Q: What surface does the binder cover on this target, the DUF222 domain-containing protein from Dermacoccus?

A: A helical face, where charged side chains surround patches of alanine, leucine, glycine and threonine. All structures and binding changes described here are computational predictions, not observations.

Q: The target sequence is: MESRDKFVTSYVAHHWAASKGGLDLFERASRSQSSARTRKVLATLTREIAEDRARLRVMADALGVGEARLAQLALSVGETVSRVKLNGRFVRRSPLSDVLELEALLSAVRGKRAGWEGLRVLATDDARIDVAELDDLIVRADSQLERLVAAHAEAAATLR

The starting minibinder, 89 residues long, is: HSLSIQETLEEIRERYNRLKNEADSGESPDIEEVRRLIDEIDDYQDRFYEAAGSVDKDGRAELERADEASFFMHIELFEILDELEEAAQ

Folding the sequences together gives this model.
């Protein structure tokens, strides 16, 4: 049976890396969405997601993941995203692009929220993880999802 | 000689602060200067990814923090650009 600490640190590292990918997608969407209102909503969300990532960094440090490992993971994800952007072609934006992009962001935040829930379960038996911090992050994620759902509905309406 | 990652970040920050102060005071920053700084941040961030494999763990931590700091300024500049483009319509 492997150490519970190894699984916990791997879980946090996974969400740290995923959150970098999500953050980069939010930034891209905040520039590419056709609706100016949606771009403003996404800019606000991008700041909130960046703040949430900073709080995740504090928790990861408390769990012993280490700054060098966190930096390596973030740079590796950033390099992959940058390479996809450079290898991309001119792709004409359409109303479908807006809808599908927002769905990807919804999936990212839903995954983040699931990550907070998982850490909250682990916090029951691990004082290094602050349950109150995770409760707040879950509330923030729910608010972020509500705004994304509204933006997605607006985008979907333009398909018709 | 090229500037260090930190020296470049400080120059970007000074230019960002000037543009941000103009926007916050209700003045219209030069839209072309906003666009140029956005592009320079893109180029600056590309340097992190090219350098990441050739630095030790302390250097990677420095690069990641510079990436984070420049990311915040980048978002702000896009918001300023969006407002300038809306005002021009």
């Amino acid at each position: 049976m492997e150490s519970r600490d190894k699984f916990v640190t791997s879980y946090v590292a996974h969400h740290w890396a995923a959150s970098k990918g999500g953050l980069d997608l939010f930034e891209r969407a905040s520039r590419s969405q056709s609706s100016a209102r949606t771009r403003k909503v996404l800019a606000t969300l991008t700041r909130e997601i960046a703040e949430d990532r900073a709080r995740l960094r504090v928790m990861a440090d408390a769990l012993g993941v280490g700054e060098a490992r966190l930096a390596q993971l973030a740079l590796s994800v950033g390099e992959t995203v940058s390479r996809v952007k450079l290898n991309g072609r001119f792709v004409r934006r359409s109303p479908l692009s807006d809808v599908l992009e927002l769905e990807a962001l919804l999936s990212a935040v839903r995954g983040k929220r699931a990550g907070w829930e998982g850490l909250r379960v682990l916090a029951t038996d691990d004082a290094r993880i602050d349950v109150a911090e995770l409760d707040d992050l879950i509330v923030r994620a729910d608010s972020q999802l509500e705004r994304l759902v509204a933006a997605h509905a607006e985008a979907a309406a333009t398909l018709r | 000689h090229s500037l260090s990652i930190q020296e470049t970040l400080e120059e970007i920050r000074e230019r960002y602060n000037r543009l941000k102060n103009e926007a916050d005071s209700g003045e219209s920053p030069d839209i072309e200067e906003v666009r140029r700084l956005i592009d320079e941040i893109d180029d600056y961030q590309d340097r992190f990814y090219e350098a990441a494999g050739s630095v030790d763990k302390d250097g990677r931590a420095e690069l990641e923090r510079a990436d984070e700091a420049s990311f915040f300024m980048h978002i702000e500049l896009f918001e300023i650009l969006d407002e300038l483009e809306e005002a021009a319509q």

How do they meet?

A: The binder's third helix lies along that face, with support from its second. Each round mutates the template, meaning the best design so far, and is compared with it.

Q: What does Tyr49→His do in the binder's second helix?

A: It ranks about level, so the template stays. Both rings rest against the target's Gly78, Glu79 and Ser82, which suggests that a smaller, more polar ring can cover this patch too.

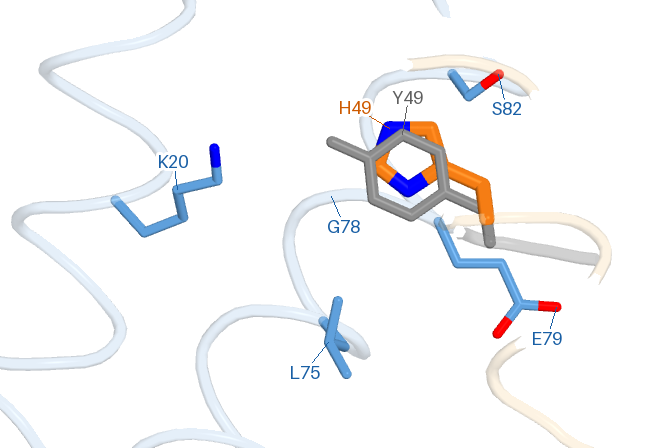
Tyr49→His, with the old side chain in gray, the new in orange, and target residues including Gly78, Glu79 and Ser82 in blue. These views use one predicted model apiece and draw its polar contacts as dashes; only those that persist from model to model count as bonds in the text.

Q: And Ile75→Ser, in the third helix?

A: It scores far below the template and is dropped. Isoleucine sits against the target's Glu27 and Thr46, whereas the serine variant cannot be placed reliably. A small polar residue probably gives up useful nonpolar contact.

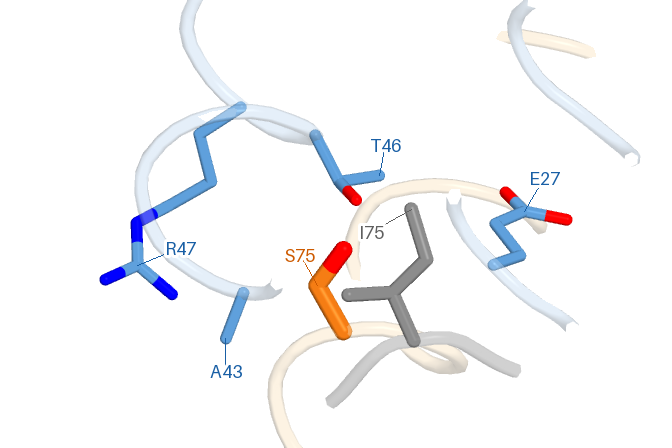
Ile75→Ser beside target Glu27, Ala43, Thr46 and Arg47.

Q: How does His74→Phe/Glu79→Ser fare?

A: It underperforms badly in silico and is discarded. In the template, His74 hydrogen-bonds to target Glu27, while binder Glu79 touches target Ala43 and forms a salt bridge with target Arg47. The new side chains cannot reproduce those bonds, but with no dependable pose and two mutations, the cause stays open.

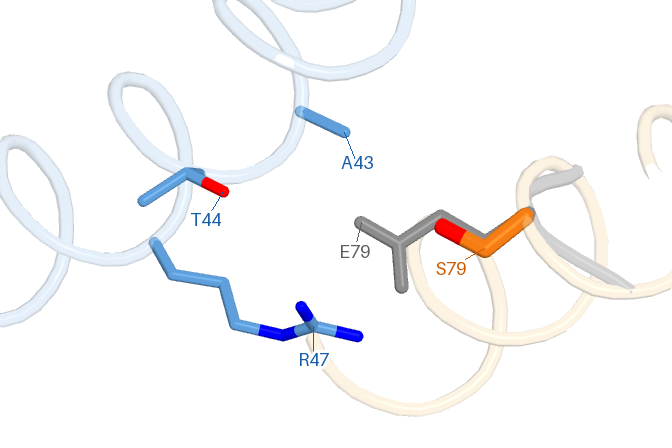
Glu79→Ser, laid onto the template's pose, near target Ala43, Thr44 and Arg47.

Q: What about Tyr49→Ile/Phe78→Leu?

A: The pair ranks lower and is not kept. It removes two aromatic rings, one over the target's Gly78, Glu79 and Ser82, the other against its Arg31. Losing either flat surface might matter, though the variant's placement is too uncertain to say.

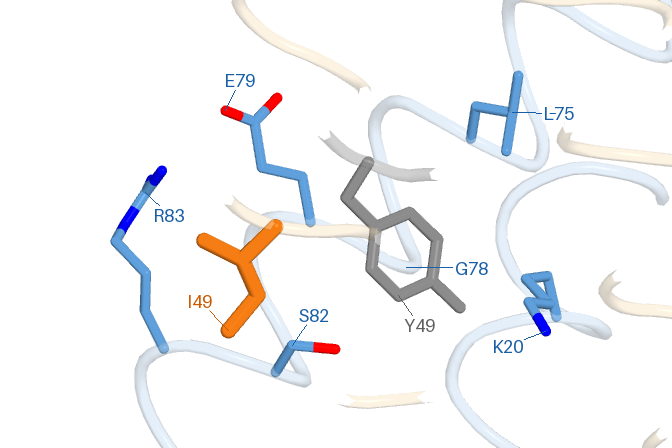
Tyr49→Ile with target Leu75, Gly78, Glu79 and Ser82.

Q: What happens with Ile75→Phe?

A: The modelled interaction gets stronger, and this becomes the template. Phenylalanine keeps the contacts with target Glu27 and Thr46 and also reaches Ala43 and Arg47, although binder Phe71 loses touch with target Thr46. Considering the serine result too, this site seems to favor a large nonpolar group lying against the carbon portions of its neighbors.

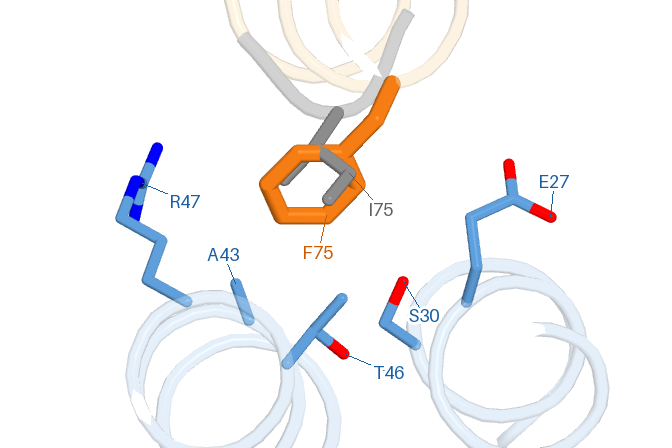
Ile75→Phe among target Glu27, Ala43, Thr46 and Arg47.

Q: And Ala61→Val, earlier in that helix?

A: It outperforms the template in silico and is carried forward. Alanine touches only target Glu67, while valine meets Ala68 as well, and binder Tyr49 picks up target Leu75. The extra methyl groups plausibly make this end of the interface fit more closely.

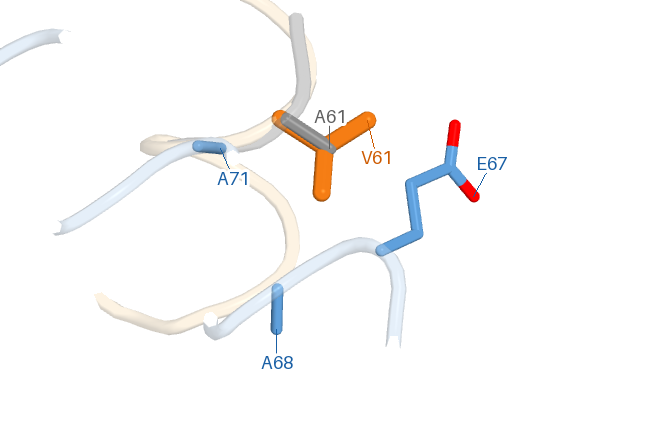
Ala61→Val near target Glu67, Ala68 and Ala71.

Q: What does Arg60→Leu do next door?

A: It ranks higher and joins the template. Arginine lies against the target's Gln72 and Leu75, and leucine keeps only Gln72, so the contacts do not explain the gain. One possibility is that a less flexible, uncharged side chain is easier to settle here.

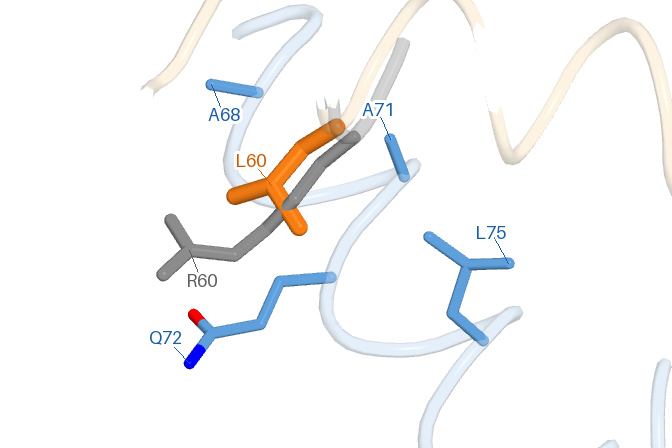
Arg60→Leu with target Ala68, Ala71, Gln72 and Leu75.

Q: How about Phe71→Tyr/Phe75→Tyr?

A: That is expected to hurt a great deal, so both phenylalanines stay. Binder residue 71 still meets target Leu23 and Glu27. Tyr75 retains target Thr46 and Arg47, loses Glu27, and hydrogen-bonds to Arg47 and the Ala43 backbone. Binder Glu79 also gains a salt bridge to that arginine. Perhaps these bonds fail to repay stripping water from the hydroxyls, but neither mutation can be singled out.

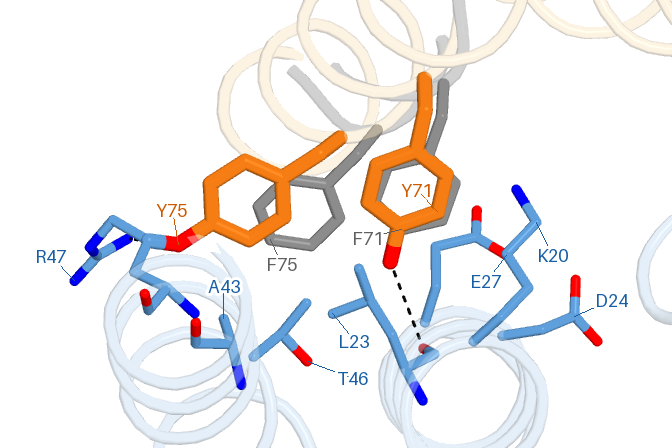
Phe71→Tyr/Phe75→Tyr among target Leu23, Glu27, Ala43, Thr46 and Arg47.

Q: What comes of Asp42→Ala/Lys57→Glu?

A: The ranking hardly moves, and the template stands. Alanine gives up Asp42's salt bridge to target Lys85, while binder residue 57 leans on target Ala68 with either charge. Unless the effects cancel, neither that bridge nor that charge seems important.

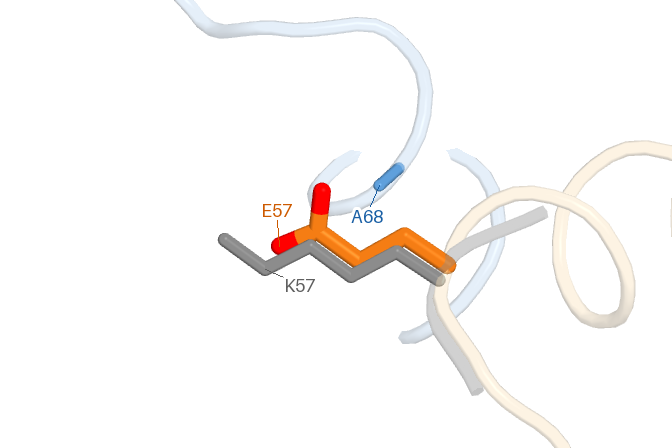
Lys57→Glu beside target Ala68.

Q: And Phe48→Val/Tyr49→Ile?

A: It scores on a par with the template and is left aside. Valine only grazes target Leu75, where phenylalanine rests firmly. Isoleucine keeps the target's Gly78 and Glu79 but lets go of Leu75 and Ser82, while binder Asp67 gains contact with that leucine. This tolerance hints that Phe78→Leu accounts for the earlier loss alongside Tyr49→Ile, though the templates differ.

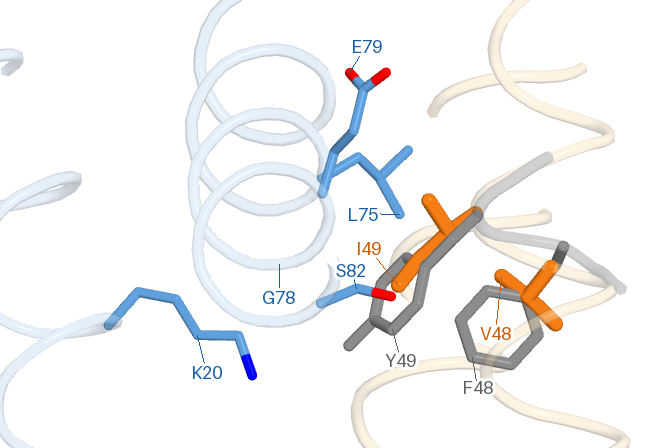
Phe48→Val/Tyr49→Ile with target Leu75, Gly78, Glu79 and Ser82.

Q: What does Phe48→Ile/Phe78→Trp give?

A: A design that scores above the template and replaces it. Residue 48 loses most of its contact with target Leu75, while tryptophan takes over phenylalanine's place against target Arg31. A broader, electron-rich ring generally suits arginine's flat, positive end, which is a plausible explanation, but the gain belongs to the pair.

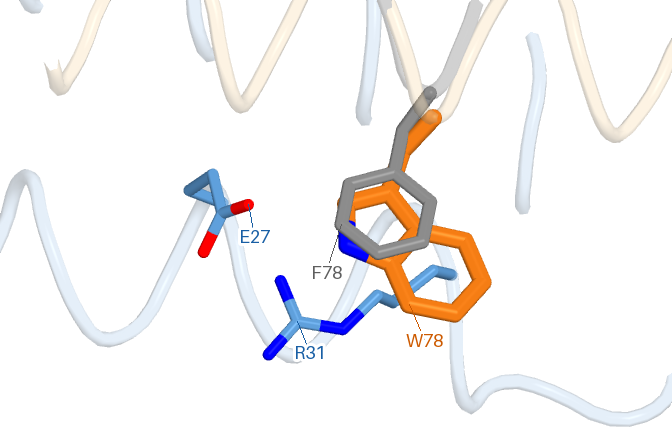
Phe78→Trp beside target Glu27 and Arg31.

Q: How does the round with His74→Tyr/Glu79→Val go?

A: The pair is expected to help, and both mutations are kept. Tyrosine lies against target Glu27 in place of histidine's hydrogen bond. Binder Glu79 by now only skims the target's Ser30, Ala43 and Arg47, and valine brushes the latter two. Binder Phe71 also gains target Asp24. Broader ring contact or removal of an underused charge could each contribute.

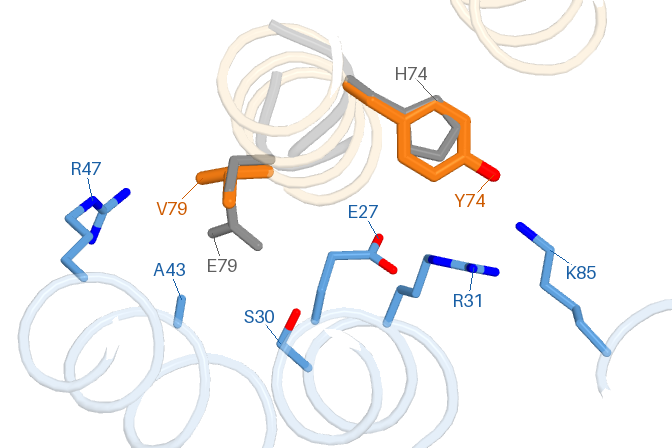
His74→Tyr/Glu79→Val near target Glu27, Ser30, Ala43 and Arg47.

Q: What about Glu64→Asp?

A: Predicted binding is essentially unchanged, so glutamate remains. The shorter acid preserves the salt bridge with target Arg57 and the contacts with target Ala71 and Leu75, losing Ala74. Exact reach appears unimportant when the charge pairing survives.

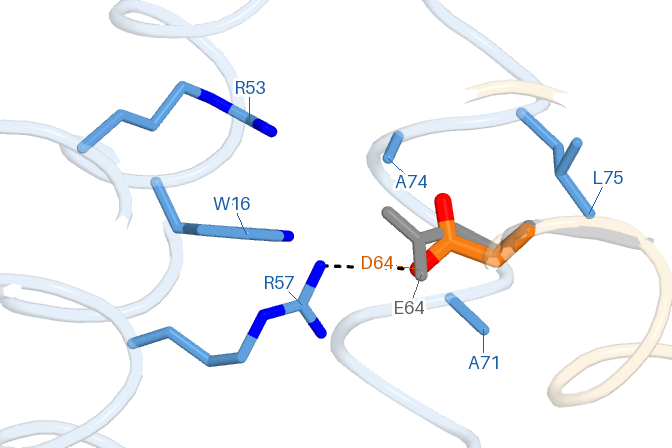
Glu64→Asp with target Arg57, Ala71, Ala74 and Leu75.

Q: And Asp42→Glu/Phe71→Ser?

A: It roughly ties in silico and is not adopted. The bridge to target Lys85 disappears. Where Phe71 covers the target's Leu23, Asp24 and Glu27, serine scarcely reaches Lys20 and Glu27. Binder Tyr74 also loses target Glu27, while binder Phe72 gains target Ala50. The contacts do not readily explain why so much loss costs so little.

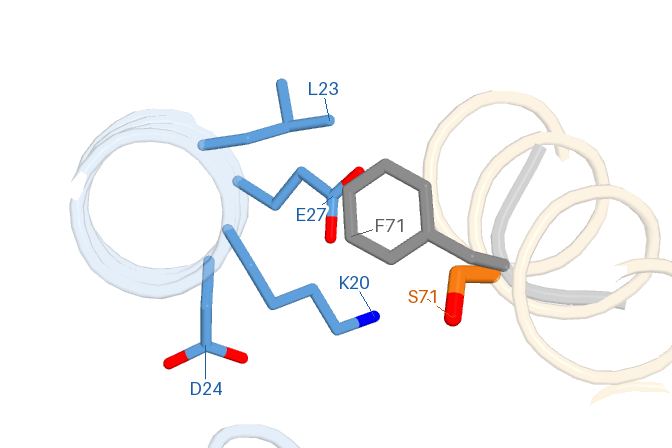
Phe71→Ser near target Lys20, Leu23, Asp24 and Glu27.

Q: What follows from Glu64→Pro/Asp82→Leu?

A: The modelled interaction gets much weaker, and the pair is rejected. Proline keeps only target Ala71, losing the bridge to target Arg57, and leucine trades Asp82's bridge to target Arg39 for a glancing touch. The binder shifts, and its Val61 leaves target Glu67. Proline may distort the helix, but that cannot be separated from the lost charge pairs.

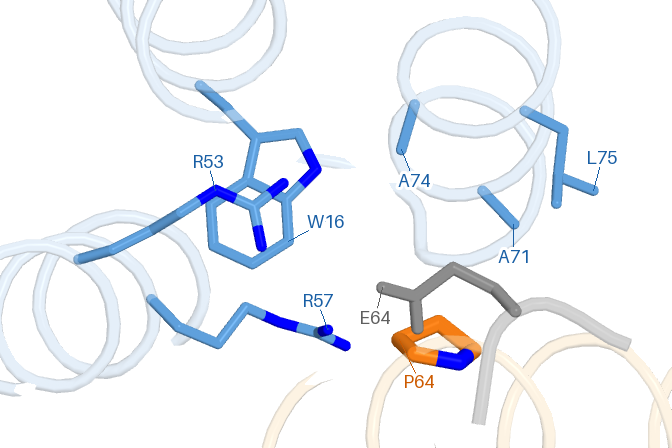
Glu64→Pro with target Arg57, Ala71, Ala74 and Leu75.

Q: What does Asp46→Ile do in the second helix?

A: It ranks alongside the template, which is retained. Aspartate's hydrogen bond to target Ser82 gives way to a faint contact, suggesting that the bond adds little over bonding to water.

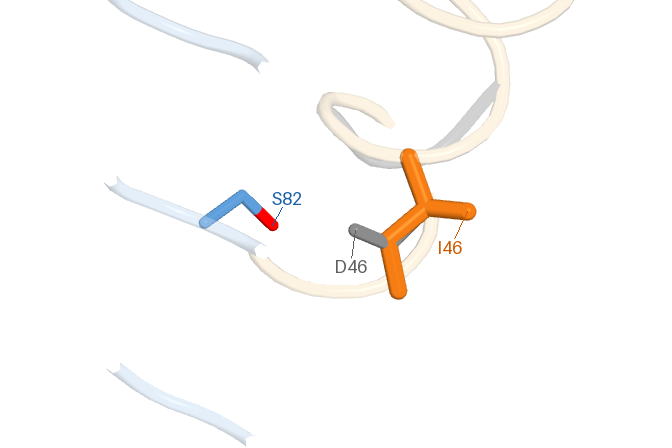
Asp46→Ile beside target Ser82.

Q: And Ile48→Thr?

A: It scores about the same, and isoleucine stays. Isoleucine hardly reaches target Leu75, and threonine has no lasting target contact, so there is probably little to lose.

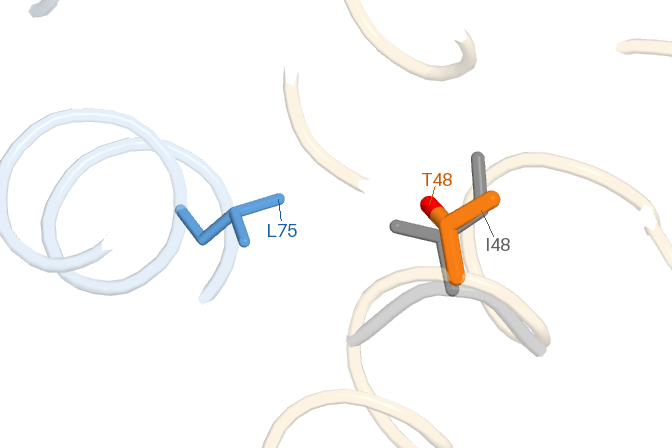
Ile48→Thr near target Leu75.

Q: Which design ranks highest overall?

A: The one carrying Phe48→Ile/Arg60→Leu/Ala61→Val/His74→Tyr/Ile75→Phe/Phe78→Trp/Glu79→Val. It scores far above the start, and its interface is predicted with confidence.

Its sequence is: HSLSIQETLEEIRERYNRLKNEADSGESPDIEEVRRLIDEIDDYQDRIYEAAGSVDKDGLVELERADEASFFMYFELWVILDELEEAAQ

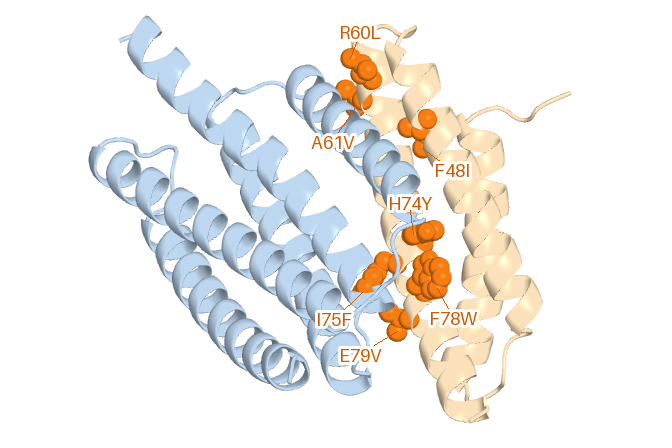
The whole complex, with the target in pale blue, the binder in pale orange, and side chains that differ from the start as orange spheres.

Q: What does this target want from a binder, then?

A: The predictions favor a third helix that presents nonpolar and aromatic side chains among its charged ones. The clearest case is binder position 75, facing target Glu27, Ala43, Thr46 and Arg47, where phenylalanine ranks above isoleucine and serine far below. Leucine at binder position 60 and valine at 61 are each expected to help, near target Gln72 and Glu67. Trp78 against target Arg31 and Tyr74 against target Glu27 are favored too, though only as members of pairs, with binder Ile48 and Val79 respectively.

The best model also matches binder acids to target bases: Glu64 to Arg57, Asp67 to Lys20, Glu76 to Arg47, Asp82 to Arg39 and Glu86 to Lys40. Their individual worth is unresolved, and either acid serves at 64. Binder positions 42, 46, 48, 49, 57 and even 71 appear more forgiving.

The predictions argue against a small polar residue at binder position 75, and against these combinations: tyrosines at 71 and 75, phenylalanine at 74 with serine at 79, aliphatic replacements for the rings at both 49 and 78, and proline at 64 with loss of the acid at 82.